# A nanobody's CDR3 against a Deinococcus PqqD family protein

The starting design is a nanobody (VHH) of 117 residues, modelled against a PqqD family protein from Deinococcus. Every structure and binding effect described here is computed, and none comes from measurement.

Target sequence: MTLKDSWEAHPDVLVTDLGDELVLLDPRRGEMYSVTGAGSAAWRALPGDLAHLTGAVTAAYDVDAARAGEDLRTLLAELEARGLVWNCQTG

Starting nanobody: QVQLVESGGGLVQAGGSLRLSCAASGITVSDYTMAWYRQDPGKQRALVARITIGGSTNYDDSVKGRFTISRDNAKNTVHLQMNSLKPEDTAVYYCNAADEKLGLSYWGQGTQVTVSS

Computed backbone of the complex, before any changes:
């Protein structure tokens, strides 16, 4: 069985879509965050692996794919640390 | 864990002054674009003042010349000096720390400012 890397939003996170900004509320901790720009494009493309999410960013923004992937990896790590997304492996 | 805690709000008469403070933990305020937003009932939060990593500031036109945003790196705090206050300045004020590269920002809990005529 081959496991595939995939990112997905935590199901308890509440999202308010303001167009240019996504407001993320974590009711478990009462914490609020915003994602904008490339971060919002990536969030909207969840679930997916890094390549899928990077593709969503480059389709929406005129940015270098290698740079977008690196920035997105950093963003995903930060969101995961806050419990807003999970890195899942699926077969 | 990032926390932003606002203080310094309260009730003040028109023409008075208040100094809002935003104490940060889990981040270093000099590494972020820091801002103050306000929220009126039933409306989205609106930018009041912003200070970039490089120290450049931006203000909403309605507060220019009356409000000053500043950063105290030694205390890891951001301030909003609010002078010549008007009843129209009444709102909940929120501190925001933005990582503009990642497009991720953090919000404080807010502090109420009430200006009586």
């Amino acid at each position: 069985m081959t496991l595939k890397d995939s990112w997905e939003a935590h199901p308890d996170v509440l999202v308010t879509d303001l167009g240019d900004e996504l407001v993320l509320l974590d009711p478990r901790r009462g914490e609020m965050y915003s994602v904008t720009g490339a971060g919002s494009a990536a969030w909207r493309a969840l679930p997916g692996d890094l390549a899928h999410l990077t593709g969503a960013v480059t389709a929406a923004y005129d940015v270098d794919a290698a740079r977008a992937g690196e920035d997105l990896r950093t963003l995903l790590a930060e969101l995961e640390a806050r419990g807003l997304v999970w890195n899942c492996q699926t077969g | 864990q990032v926390q932003l805690v606002e203080s310094g709000g309260g009730l003040v008469q028109a023409g008075g002054s208040l100094r809002l403070s935003c104490a940060a933990s889990g981040i270093t305020v000099s590494d972020y674009t820091m801002a103050w937003y306000r929220q009126d009932p039933g409306k989205q939060r609106a930018l009041v003042a912003r200070i970039t990593i490089g120290g450049s500031t931006n203000y909403d036109d309605s507060v220019k010349g009356r409000f000053t945003i500043s950063r105290d790196n030694a205390k890891n705090t951001v301030h909003l000096q609010m002078n010549s206050l008007k009843p129209e300045d009444t709102a909940v004020y929120y501190c925001n720390a933005a990582d503009e590269k990642l497009g991720l920002s953090y919000w404080g809990q807010g502090t109420q400012v009430t200006v009586s005529s």

Residues are numbered sequentially along each chain, rather than by an antibody scheme.

The nanobody sits on the target mainly through CDR3, which lies between a strand and a helix. On the strand side, the backbones of binder G103 and S105 hydrogen-bond to the backbones of target T36 and S34. On the helix side, binder K101 forms a salt bridge with target D71, close to the positive R67. Binder L102 rests against target T74 and L75, and L104 against L75 and L79.

Further along, binder Y106 lies against target Y33 and R82 and hydrogen-bonds to the latter. The framework residue W107 covers target M32 and Y33 and hydrogen-bonds to S34.

Each mutant carries one or two mutations in the binder and is compared with the reference, the best design so far. At first, that is the starting design.

## The strand pairing and its neighbors

With S105R, the binder may well bind the target far less avidly. Serine pairs with target S34 through its backbone, a bond that arginine could also make in principle. Yet the model cannot place this mutant reliably, which suggests that the side chain matters even where the backbone does the bonding.

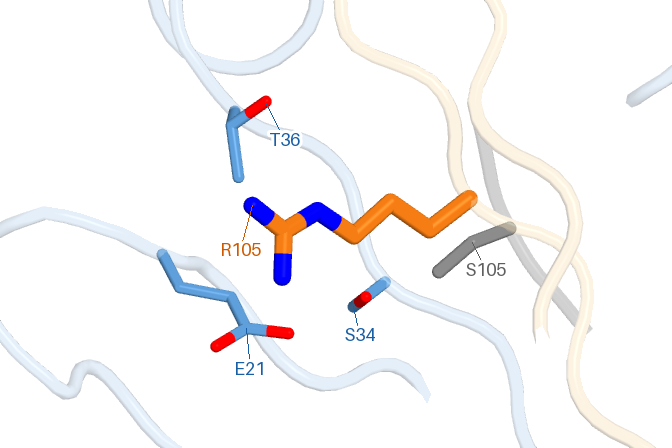
S105R is shown near target E21, S34 and T36, with the old side chain gray, the new one orange and target residues blue. These views use one predicted model apiece and draw its polar contacts as dashes; the text counts only contacts that most of the models share.

Against the reference, the L104Y and S105V double mutant is predicted to lose heavily on affinity. Tyrosine brings a ring and a polar hydroxyl to the spot where leucine meets target L75 and L79, while valine puts a branched side chain beside target S34. No dependable binding arrangement emerges, and either mutation could be responsible.

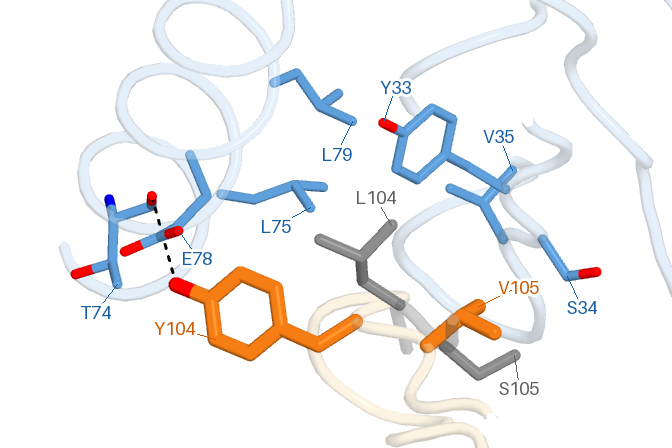
L104Y and S105V are shown with target Y33, S34, V35, L75, E78 and L79.

The model says G103D leaves the strength of the interface about the same. Aspartate keeps the backbone hydrogen bond to target T36 and adds some contact with that residue. There seems to be room for a side chain here, but this one brings no predicted gain, so the reference keeps its glycine.

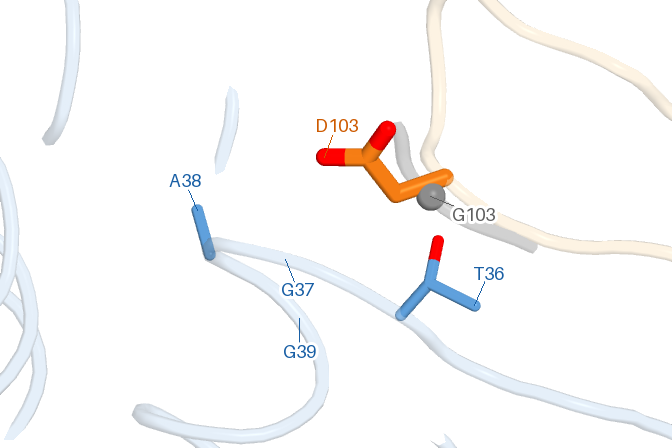
G103D is shown beside target T36, G37, A38 and G39.

With S105T, the binder is expected to bind far less avidly. Threonine retains serine's hydroxyl and adds only a methyl group, yet the model no longer settles on a complex in which to check the bond to target S34. A hydroxyl alone is apparently not enough, and branching so close to the backbone may fit poorly.

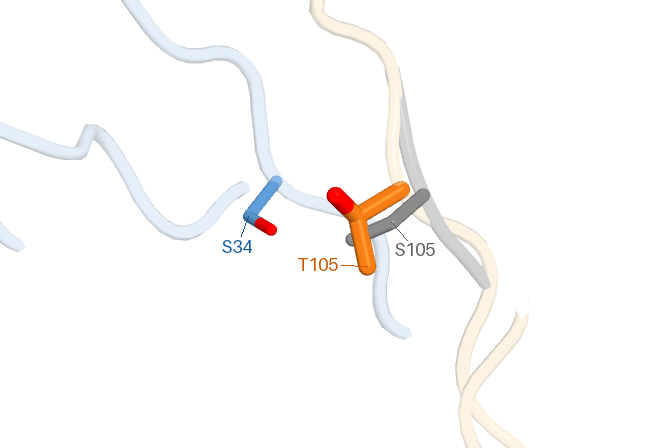
S105T is shown next to target S34.

## Along the helix and across to the strand

Against the reference, the K101A mutant loses on predicted affinity. Lysine reaches target D71 to form a salt bridge, whereas alanine only grazes it. The mutation also removes a positive charge from the vicinity of target R67, but the attraction to D71 appears to be worth more than any relief from that repulsion.

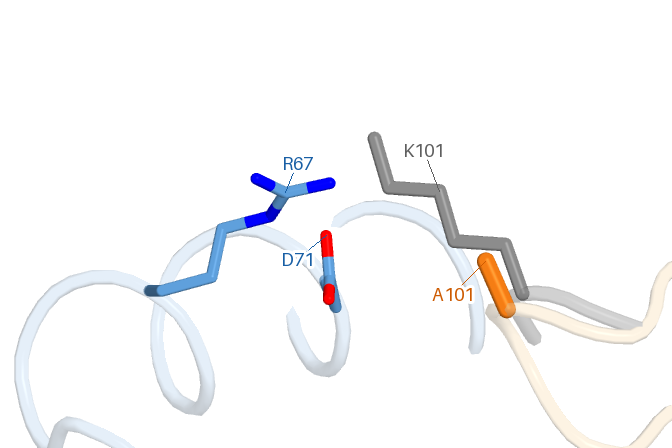
K101A is shown with target R67 and D71.

The model says Y32L with L102F greatly weakens the interface. Binder Y32, in CDR1, has no persistent contact with the target, while L102 lies against target T74 and L75. The mutant's placement is uncertain. Phenylalanine may be too bulky against the helix, though an indirect effect from CDR1 is also possible.

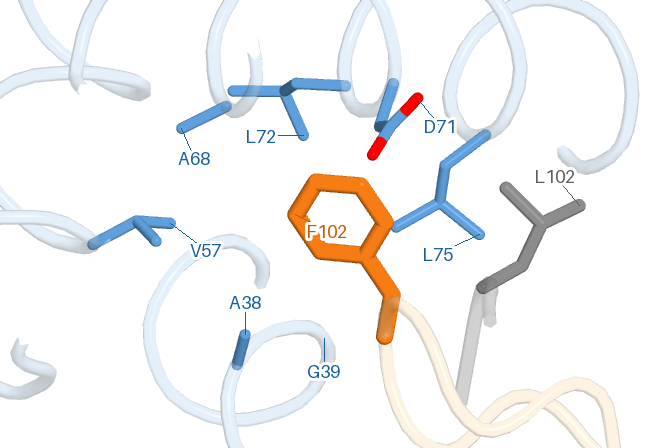
L102F is shown among target A38, G39, V57, A68, D71, L72 and L75.

With S105A, the binder may well bind less avidly. The predicted loss is plain, though smaller than with arginine or threonine, and the serine's pairing with target S34 again gives way to an unresolved complex. Since alanine is smaller than serine, crowding cannot be the whole story. Serine's combination of small size and a hydroxyl may be what suits this position.

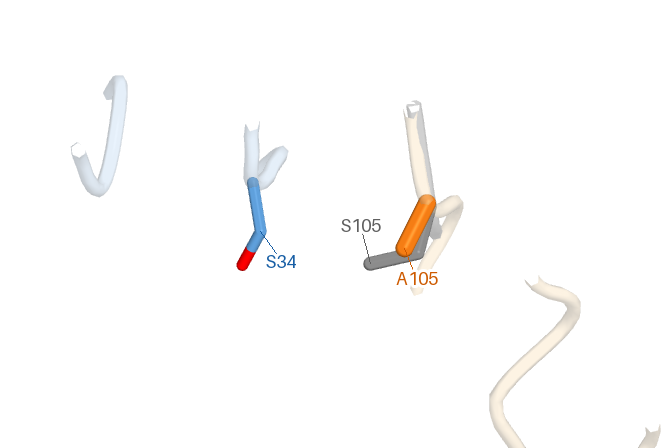
S105A is shown next to target S34.

Against the reference, the L104R mutant is computed to lose by a wide margin on affinity. Leucine offers a nonpolar surface to target L75 and L79, and with arginine the model finds no trustworthy fit. A likely reason is the cost of taking a charged group out of water and placing it among leucines.

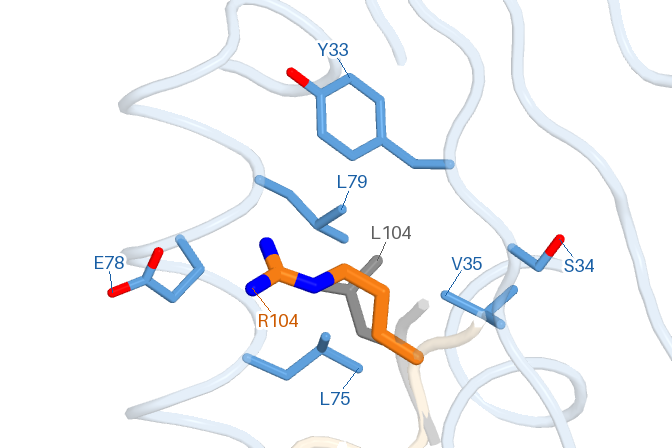
L104R is shown with target Y33, S34, V35, L75, E78 and L79.

The model says L102F with Y106W sharply weakens the interface. Both mutations enlarge a contacting side chain, one facing target T74 and L75 and the other Y33 and R82, and the resulting complex is poorly defined. L102F has now appeared in two mutants with large predicted losses, which casts suspicion on it without isolating its effect.

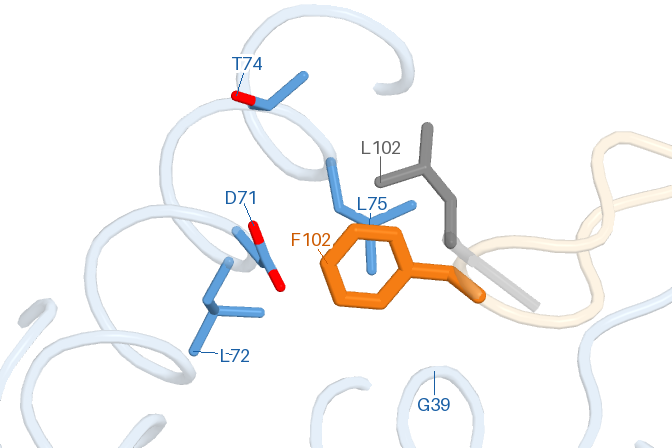
L102F is shown near target G39, D71, L72, T74 and L75.

With L102R and S105H, the binder is predicted to bind much less avidly. A charged side chain replaces the leucine against target T74 and L75, and a ring replaces the serine paired with target S34. The model gives no reliable position for this mutant, so the loss cannot be divided between the two mutations.

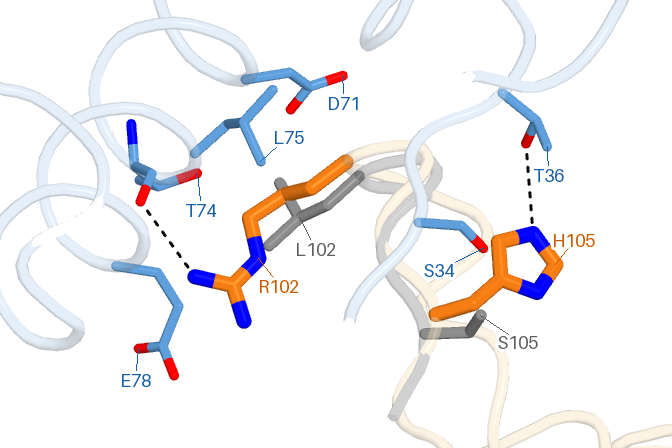
L102R and S105H are shown with target S34, T36, D71, T74, L75 and E78.

## Around target T36, D71 and L75

Against the reference, the G103P and S105R double mutant loses on predicted affinity. Here the complex is well enough defined to inspect, and the backbone bonds to target T36 and S34 both survive. Proline touches target T36, G39 and L75, and arginine leans on T36.

The loss is milder than with S105R alone, so proline may partly compensate, perhaps by stiffening the loop. Arginine can evidently be accommodated at 105 in this setting, but the added contacts do not explain why the pair still trails the reference.

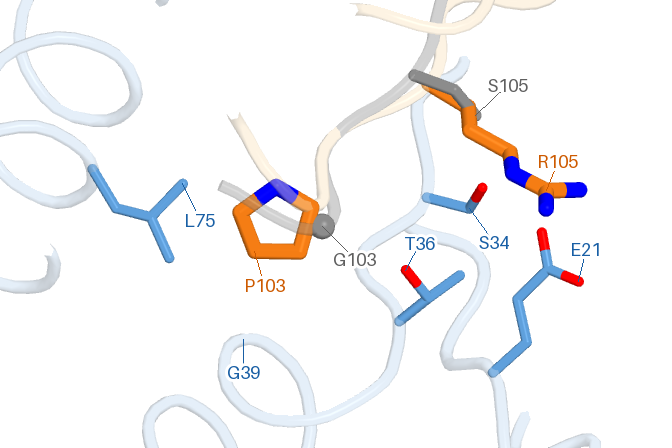
G103P and S105R are shown with target E21, S34, T36, G39 and L75.

The model says L104H weakens the interface severely. Histidine places a polar ring where leucine meets target L75 and L79, and the binder's position becomes uncertain. Together with L104R, this suggests that the patch is a poor home for polar groups, with or without a full charge.

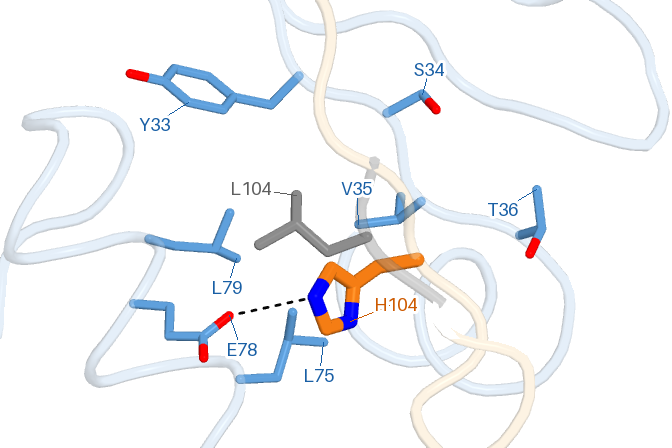
L104H is shown with target Y33, S34, V35, T36, L75, E78 and L79.

With Y32F and K101R, the binder may well bind the target more avidly. Arginine keeps the salt bridge to target D71 and also lies against that residue, as its broad, flat guanidinium group is well suited to do. Binder L102 now reaches D71 too, and binder Q1 gains a hydrogen bond to target E31.

Binder F32, like the tyrosine it replaces, makes no lasting target contact. Arginine is therefore the more obvious explanation, although the mutations are not tested separately. This mutant becomes the reference, and both mutations carry forward.

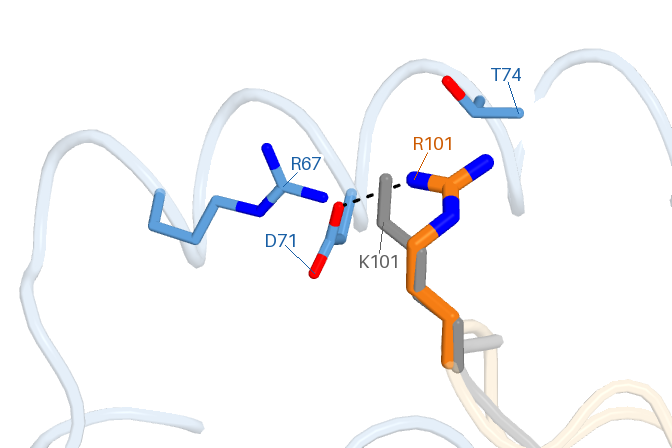
K101R is shown with target R67, D71 and T74.

Against the new reference, the R101K and G103F double mutant is predicted to lose on affinity. The restored lysine holds no consistent contact with the target, and binder L102 loses its contact with D71. Phenylalanine keeps the backbone bond to target T36 and rests against T36 and A38. Elsewhere, binder L104 gains contact with target L79, and Y106 hydrogen-bonds to target E78.

These additions seem not to make up for letting go of D71. Lysine does reach D71 in the starting design, however, so the reversion alone may not account for the loss.

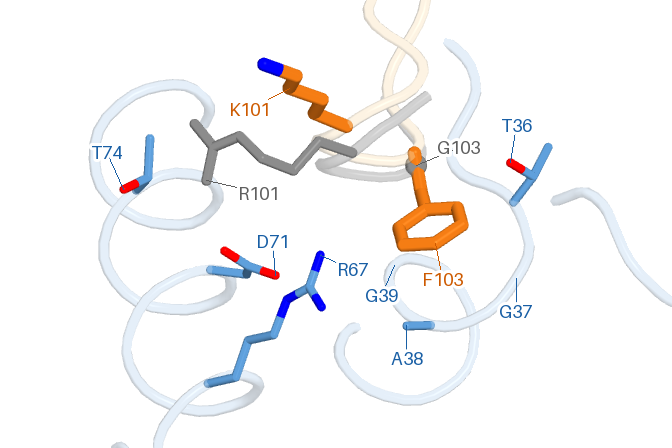
G103F and R101K are shown with target T36, G37, A38, G39, R67, D71 and T74.

## The surface between target Y33 and the helix

The model says D99N with L104F strengthens the interface. In the reference, binder L104 touches only target L75. Phenylalanine spreads across target Y33, L75, E78, L79 and L84, spanning strand and helix, and binder Y106 gains a hydrogen bond to E78.

A large nonpolar ring plausibly fills this space better than leucine, without the polarity of histidine or arginine. Binder position 99 has no regular target contact before or after, but removing its negative charge could help indirectly. Both mutations carry forward in the new reference.

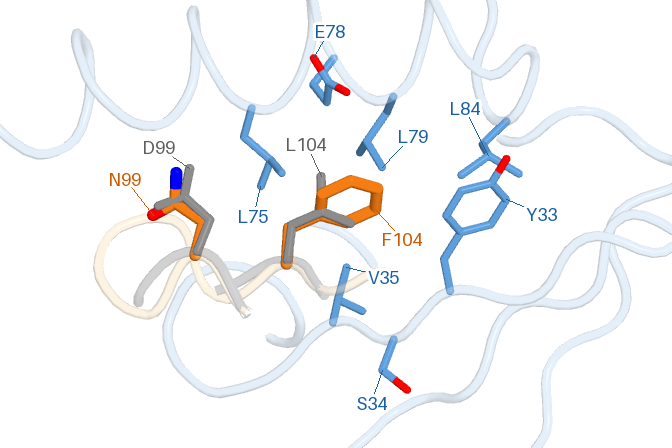
L104F and D99N are shown with target Y33, S34, V35, L75, E78, L79 and L84.

With F104M and Y106W, the binder is expected to bind far less avidly. Flexible methionine replaces the ring that spans target Y33 and the helix, while bulky tryptophan replaces the tyrosine that touches Y33 and bonds to E78. The model cannot dock the mutant with confidence. Y106W again accompanies a large predicted loss, but again has a partner that could be the cause.

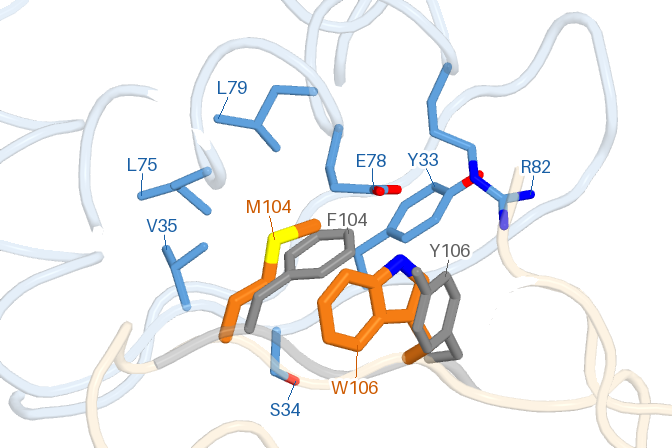
F104M and Y106W are shown with target Y33, S34, V35, L75, E78, L79 and R82.

Against the reference, the Y106M mutant wins on predicted affinity. Methionine keeps the contact with target Y33 and gives up the hydrogen bond to E78. Binder V2 comes to rest against target R82, while F104 loses touch with target L84.

The tyrosine's hydrogen bond is therefore dispensable in the model. A slimmer, flexible side chain may let the nanobody's N-terminus settle closer, though the contacts alone do not fully explain the gain. This mutant becomes the reference.

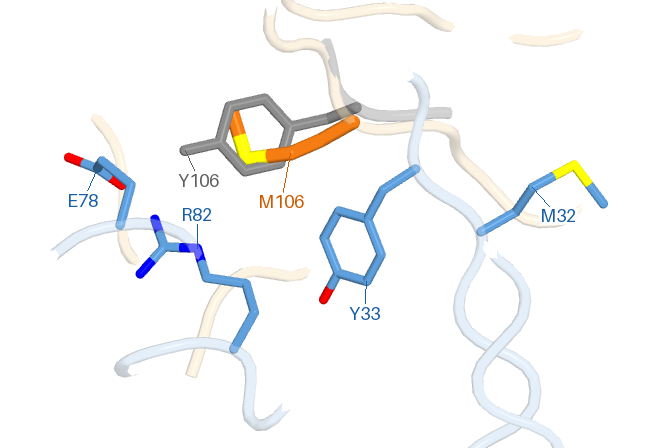
Y106M is shown with target M32, Y33, E78 and R82.

## The whole interface

The best design overall carries Y32F, D99N, K101R, L104F and Y106M. It is predicted to bind far better than the starting design, and its interface is modelled with confidence.

Final nanobody: QVQLVESGGGLVQAGGSLRLSCAASGITVSDFTMAWYRQDPGKQRALVARITIGGSTNYDDSVKGRFTISRDNAKNTVHLQMNSLKPEDTAVYYCNAANERLGFSMWGQGTQVTVSS

The framework supports CDR3 in this complex. Binder Q1 hydrogen-bonds to target E31, V2 meets R82, Q44 meets L18, and Q109 bonds to the backbone of G30. Binder W107 retains its contacts with target M32, Y33 and S34 and also pairs with the M32 backbone.

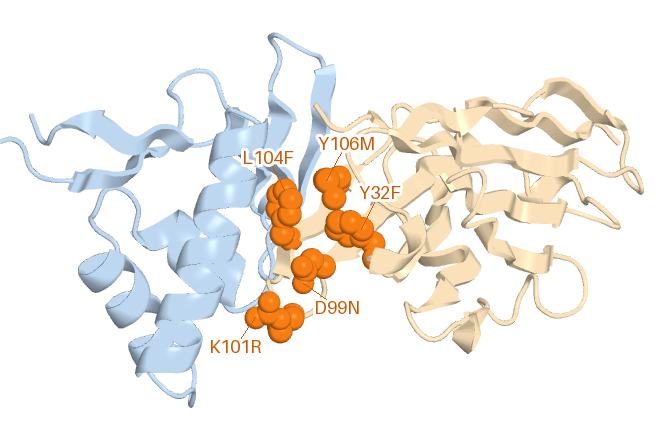
The whole final complex is shown with the target pale blue, the binder pale orange and the side chains that differ from the start as orange spheres.

## What this target wants from a binder

The predictions favor a CDR3 that pairs with the target's strand through the backbones of positions 103 and 105, followed by W107, which is never varied here. Serine is preferred at 105, where every mutant carrying a replacement fares worse. Position 103 is more forgiving, with glycine and aspartate doing about equally well.

Toward the helix, the predictions favor a long, positive side chain at 101 to engage target D71, with arginine in the best design. They favor keeping leucine at 102 against target T74 and L75, although its replacements are only tried in pairs. Position 104 appears to need a nonpolar side chain, preferably phenylalanine, to cover target Y33, L75 and L79. At 106, methionine against target Y33 is preferred to tyrosine.

The predictions argue against replacing S105, cutting 101 back to alanine, or putting arginine or histidine at 104. Less directly, they discourage phenylalanine or arginine at 102, tyrosine or methionine at 104, and tryptophan at 106.